Side-chain swaps in an antibody Fv modelled against ribosomal protein uS11

The target is small ribosomal subunit protein uS11 from Rubrobacter xylanophilus.

Target sequence: MGRQRQQRSRGSRSRRRVRKNISTAVVHIKSSFNNTIISVTDQEGNVIAWESAGSMGFKGSRKSTPYAAQMTAESAANKAMEHGVKRVDIQVKGHGSGRDMAARTFQAMGIEVLSIKDVTGQPHNGCRPPKRRRG

Starting Fv, numbered sequentially along each chain: VH: EVQLLESGPGLVKPSQTLSLTCTVSGGSISNYSYFWSWIRQHPGKGLEWIGYIFVNGATHYNPSLKSRVAMSVDTSKNQFSLTLSSVTAADTAVYYCARRASRIIALDIWGQGTLVTVSS VL: DIQMTQSPSSLSASVGDRVTIACRASQSIYDFLNWYQQKPGKAPKLLIYAADDLHSGVPSRFSGSGSGTDFTLTISSVRPEDFATYFCQQDDVTTSTFGQGTKVDIK

All structures and effects are computed rather than measured, with each outcome drawn from a comparison of predicted interfaces.

The first mutant, heavy S33Y, scores above the starting design. Serine only grazes target N78, whereas the tyrosine ring rests against it, and this added surface probably explains the gain. The mutant becomes the current lead.

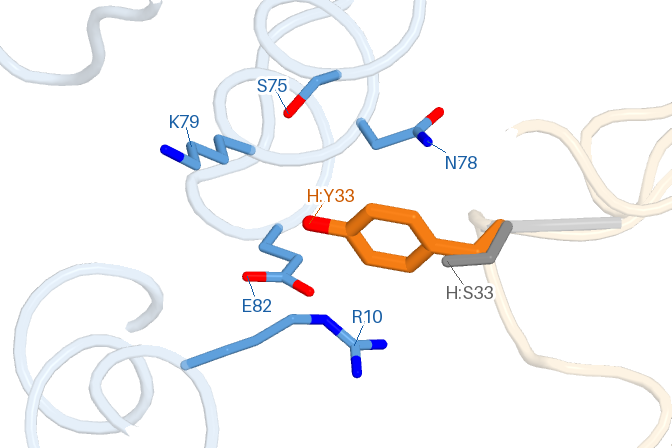
Heavy S33Y near target S75, N78 and E82, with the old side chain in gray, the new one in orange and target residues in blue. Throughout, dashed lines are the polar contacts of just the one model drawn; the text follows the consensus of the predictions, so the two can differ.

With light D53Q/V93I, the modelled interface improves again, and both swaps are carried forward. Light 53 stays at the fringe of target R62, and light 93 still lies against target A108. Isoleucine may fill that space more fully, but the contacts do not show which swap helps.

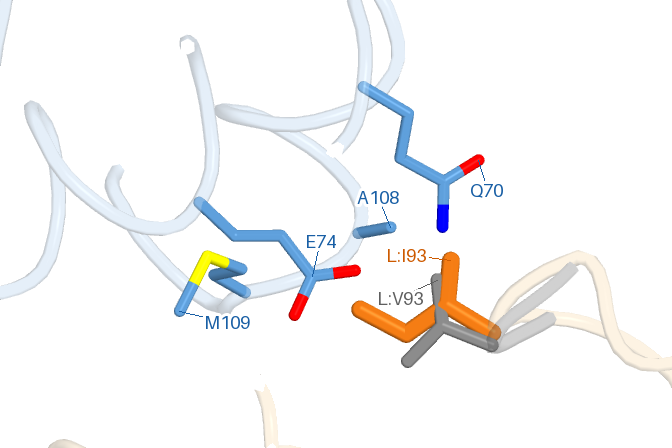
Light V93I near target Q70, E74, A108 and M109.

Heavy F35H scores level with the current lead and is not kept. Histidine meets target M109 as phenylalanine does, although heavy F54 slips off target M81 and heavy S102 fits less closely against target E74. A more polar ring appears tolerable here.

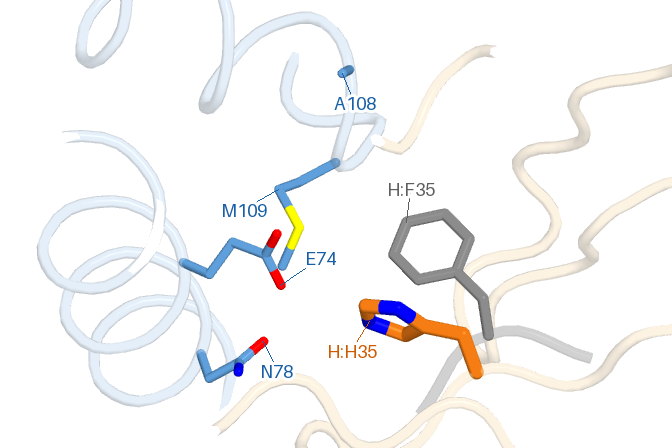
Heavy F35H near target E74, N78, A108 and M109.

Heavy A58V/R103G also makes no appreciable difference. Valine reaches the target loop at G110, which alanine only skims, and light I93 gains contact with target E74. Heavy 103 is marginal to target M71 as either arginine or glycine, suggesting that its side chain contributes little.

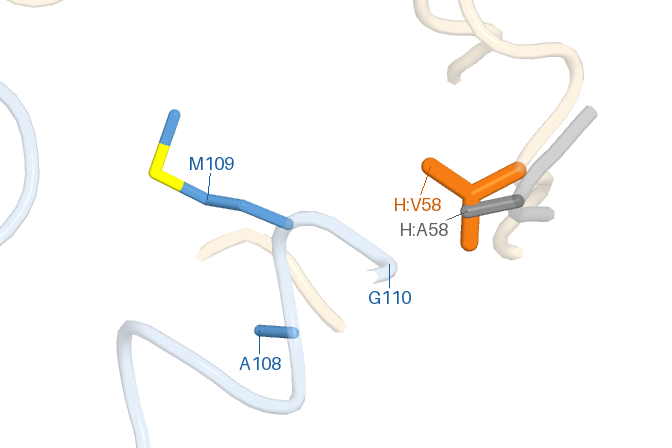
Heavy A58V near target A108, M109 and G110.

Heavy S102H with light F32L/D92L is predicted to impair binding severely, and the Fv can no longer be placed reliably on the target. In the current lead, heavy S102 hydrogen-bonds to target E74, light F32 covers target P66, Y67, Q70 and M101, and light D92 forms a salt bridge with target R104. Leucine offers neither the flat ring nor the negative charge, but the loss cannot be assigned to one swap.

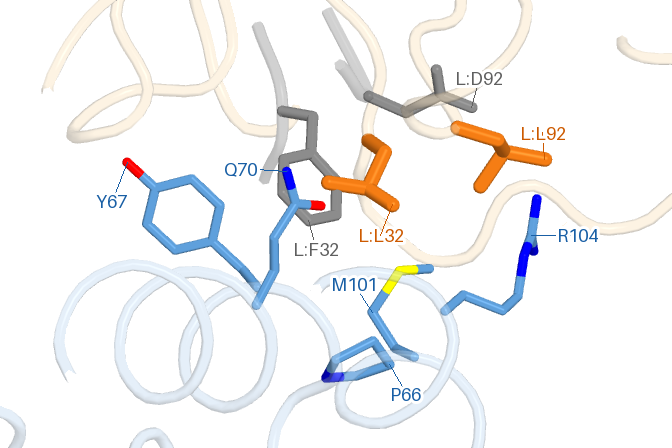
Light F32L/D92L near target P66, Y67, Q70, M101 and R104.

Light Y30R/A50G/I93L likewise scores far below the current lead, leaving the binding geometry uncertain. The original residues sit against target P66 and M101 (light Y30), Y67 (light A50) and A108 (light I93). Replacing a ring with a charge, removing a methyl group and moving a side-chain branch could each disturb these largely nonpolar contacts.

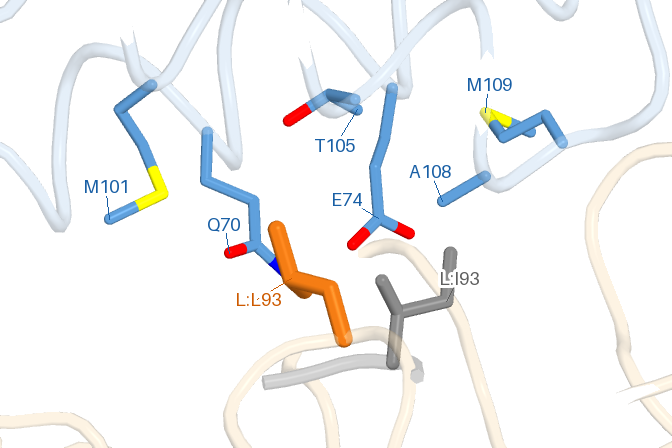
Light I93L, superimposed on the earlier design's pose, near target Q70, E74, T105 and A108.

The modelled interface deteriorates with heavy Y32H/N56R. Histidine makes a backbone-mediated hydrogen bond with target N78 but gives up the tyrosine's spread across target N78, M81 and E82. Arginine lies against target M81 and loses the hydrogen bond from heavy N56 to the backbone of target M109. Its length may suit that bond poorly, though either swap could be responsible.

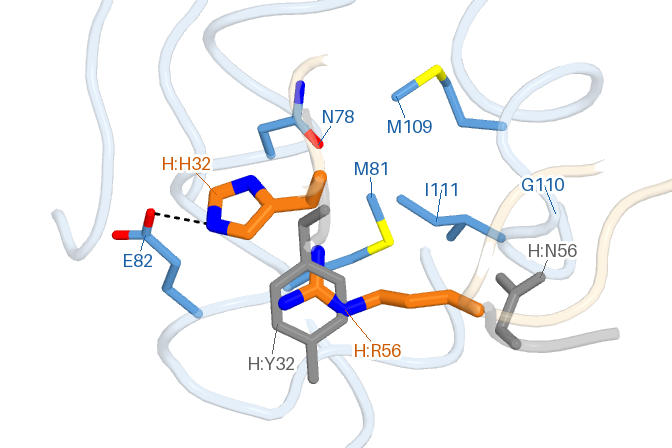
Heavy Y32H/N56R near target N78, M81, E82 and M109.

Heavy S102Y/I105A leaves predicted binding essentially unchanged. Tyrosine trades the hydrogen bond to target E74 for contact with target S75, while alanine retains target Y67 and M71 but falls short of Q70. Light I93 also reaches target E74, so new contacts may offset the lost ones.

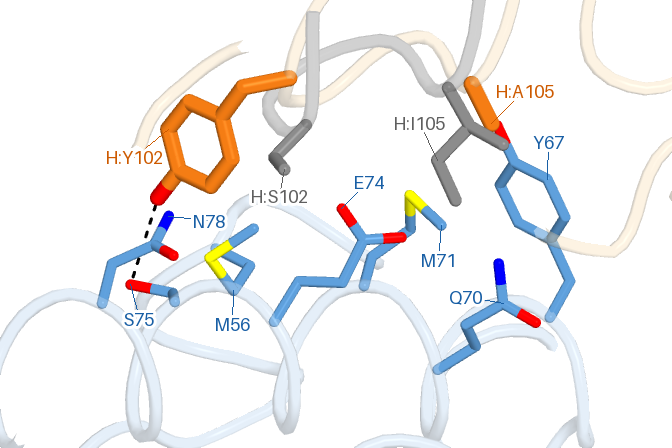
Heavy S102Y/I105A near target Y67, Q70, M71, E74 and S75.

On its own, heavy S102H scores below the current lead. Histidine still touches target E74 but lacks serine's hydrogen bond. Since the tyrosine mutant also lacks that bond and holds level, the cost may lie in losing it without compensation. The drop is smaller than when light F32L/D92L accompanies this swap, implicating that pair in the earlier collapse.

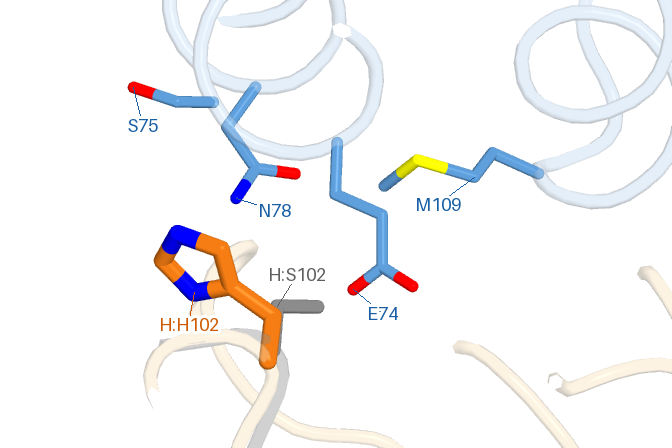
Heavy S102H near target E74, S75 and N78.

Heavy Y33F/R100H with light Y30F is predicted to impair binding greatly, and no dependable arrangement of the complex emerges. Phenylalanine lacks the hydroxyl with which heavy Y33 can hydrogen-bond to target E82. Histidine, shorter and mostly neutral, is a poor substitute for heavy R100 in its salt bridge with target E74. Light 30, beside target P66 and M101, loses only its hydroxyl, making the heavy swaps the likelier causes.

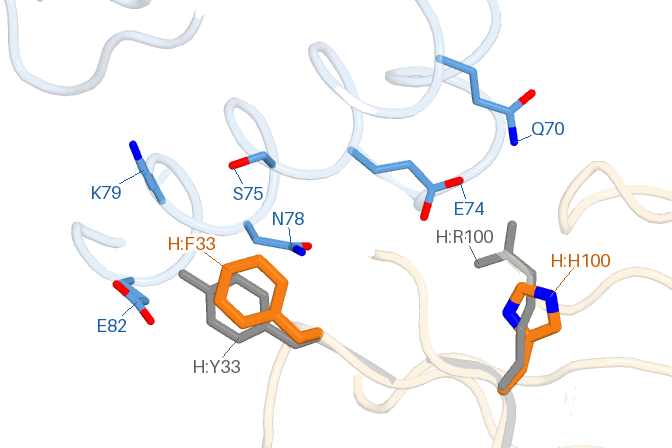
Heavy Y33F/R100H, superimposed on the earlier design's pose, near target E74, N78 and E82.

Heavy Y32R with light D31L/D91M improves the modelled interface and becomes the current lead. Arginine exchanges tyrosine's broad contact for a backbone-mediated hydrogen bond with target N78, as histidine does, which shifts suspicion for that earlier decline towards heavy N56R. Leucine keeps target Y67 and extends to target R62, while light 91 has no consistent target contact before or after.

Alongside these swaps, light I93 settles against target Q70 and E74 and gains a backbone-mediated hydrogen bond with Q70. Heavy F35 loosens from target M109, and heavy S102 keeps its hydrogen bond to target E74 in a less snug fit. The gain may reflect a reseating of light CDR3, but no single swap can be credited.

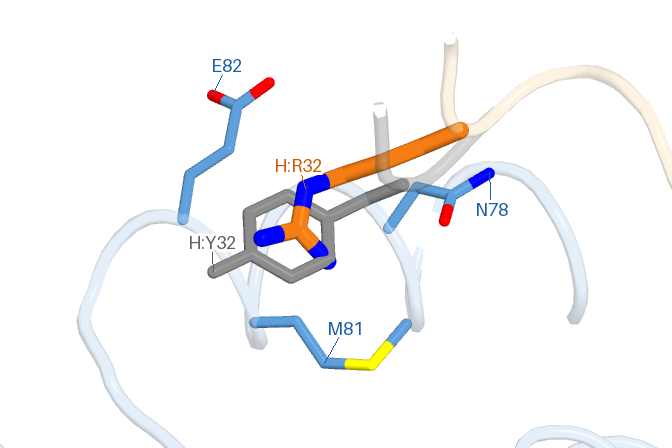
Heavy Y32R near target N78, M81 and E82.

Light Y30F/T94F scores on a par with the current lead and is set aside. Light 30 still rests on target P66, so its hydroxyl seems dispensable. At light 94, phenylalanine spreads over target M101, R104 and A108 where threonine merely brushes A108, and light I93 exchanges target T105 for M109. The extra contact brings no net benefit.

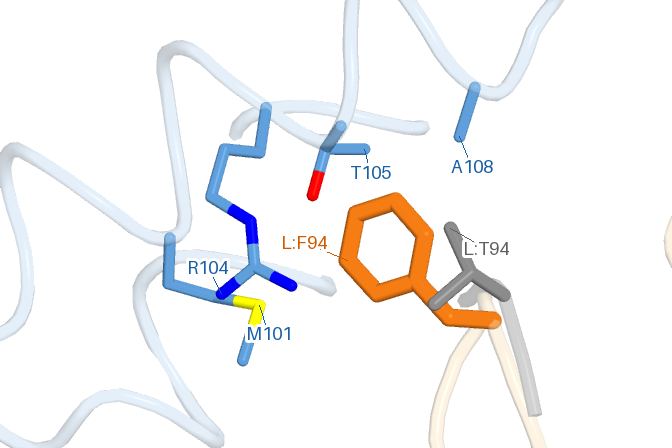
Light T94F near target M101, R104, T105 and A108.

With heavy S102D and light I93R, the modelled interface deteriorates sharply. Aspartate loses serine's hydrogen bond to target E74 and makes no stable contact. Arginine keeps target Q70 and A108 but leaves E74 and T105 for M101 and R104, bringing two positive charges together. Light F32 also loses target Q70. Charge repulsion is plausible at both swapped sites, although their shares are unresolved.

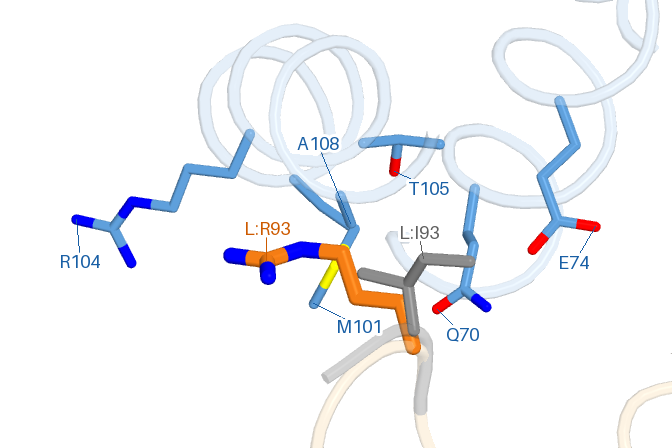
Light I93R near target Q70, E74, T105, R104 and A108.

Light L31D/Q53N has no clear effect on predicted binding. The restored aspartate keeps target Y67 but loses R62, and light 53 remains peripheral to that arginine. Heavy R32 meanwhile forms a salt bridge with target E82. Unless this masks a loss, light L31 is probably not the main source of the earlier gain.

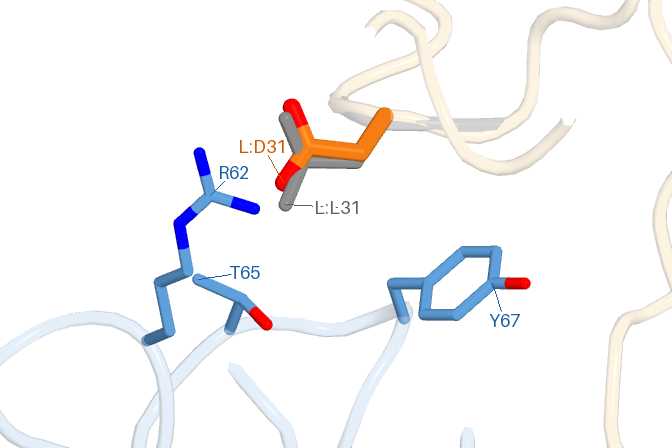
Light L31D near target R62, T65 and Y67.

Heavy R103Y with light T94S again scores about even with the current lead. Tyrosine is as marginal to target M71 as arginine, while serine adds a hydrogen bond to target R104. Heavy F35 regains target M109 and light D92 meets target M101, but heavy I104 loses its backbone-mediated bond with target Y67, so the changes may cancel.

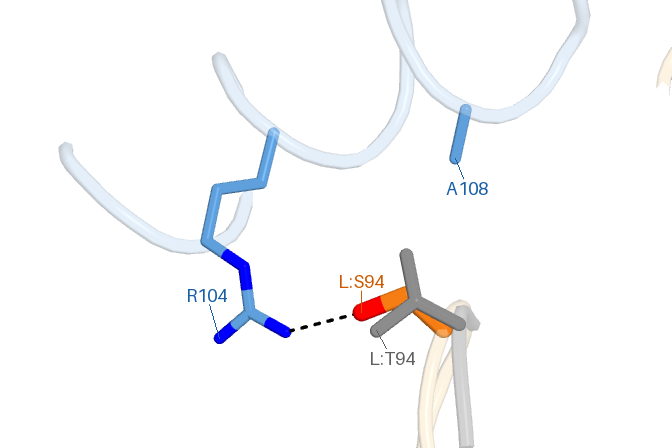
Light T94S near target R104 and A108.

Heavy R100F with light Y49R/D92T falls far below the current lead in score. Phenylalanine cannot maintain the salt bridge with target E74 and has no lasting contact. Light 49, a framework position, loses its faint contact with target Y67, and threonine removes an acid near target R104. Heavy Y33 and S102 close in on target E74 as light I93 leaves it. The lost salt bridge is the likeliest cause, though it is not tested alone.

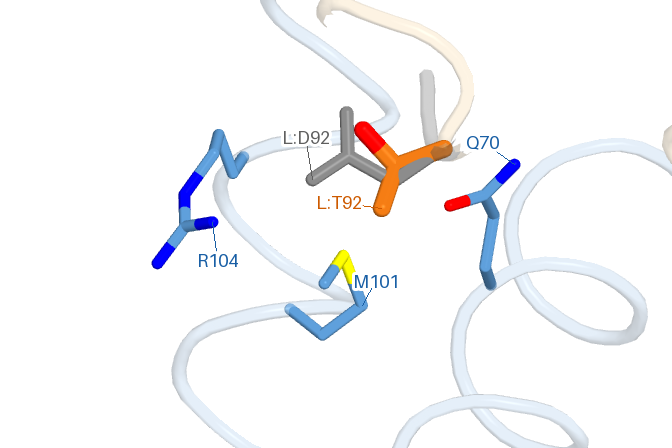
Light D92T near target Q70, M101 and R104.

Heavy F35G neither improves nor impairs predicted binding appreciably. In the current lead the ring only skirts target E74 and M109, so glycine forfeits little. Light T94 gains a hydrogen bond to target R104, while heavy F54 loses target M81.

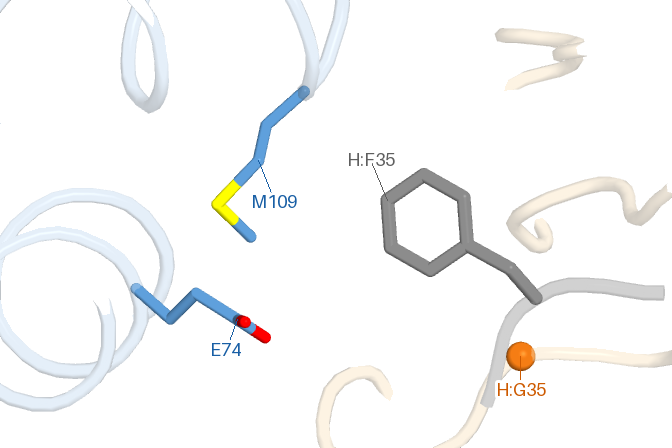
Heavy F35G near target E74 and M109.

The best design overall therefore carries heavy Y32R/S33Y and light D31L/D53Q/D91M/V93I. It scores far above the starting Fv, and its interface is predicted with confidence.

Final sequence: VH: EVQLLESGPGLVKPSQTLSLTCTVSGGSISNRYYFWSWIRQHPGKGLEWIGYIFVNGATHYNPSLKSRVAMSVDTSKNQFSLTLSSVTAADTAVYYCARRASRIIALDIWGQGTLVTVSS VL: DIQMTQSPSSLSASVGDRVTIACRASQSIYLFLNWYQQKPGKAPKLLIYAADQLHSGVPSRFSGSGSGTDFTLTISSVRPEDFATYFCQQMDITTSTFGQGTKVDIK

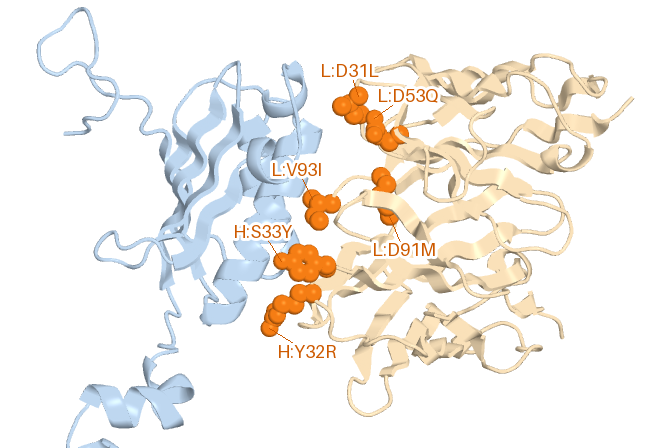
The final complex, with the target in pale blue, the binder in pale orange and the side chains that differ from the start as orange spheres.

The predictions favor a binder that covers the target's helical surface and supplies a few well-placed polar partners. Target E74 is best met by arginine at heavy 100 and a small hydrogen-bond donor, serine, at heavy 102. Target N78 favors tyrosine over serine at heavy 33, the only gain traced to a single swap. Around target P66 and Y67, the best model places aromatic rings at light 30 and 32, alanine at light 50 and isoleucine at heavy 105, while isoleucine at light 93 spans target Q70, E74, T105 and A108. Heavy F54 covers target M81 and M109, heavy N56 and H60 bond to the target backbone at M109 and A108, and light D52 pairs with target R62, although none of these is varied alone.

Heavy 35, 58 and 103 and light 31, 53 and 94 appear tolerant, with little to gain from the alternatives tried. The predictions disfavor histidine at heavy 102. On the weaker evidence of combined swaps, they also argue against removing heavy R100, heavy N56, light F32 or light D92, and against placing an acid beside target E74 or a base beside target R104.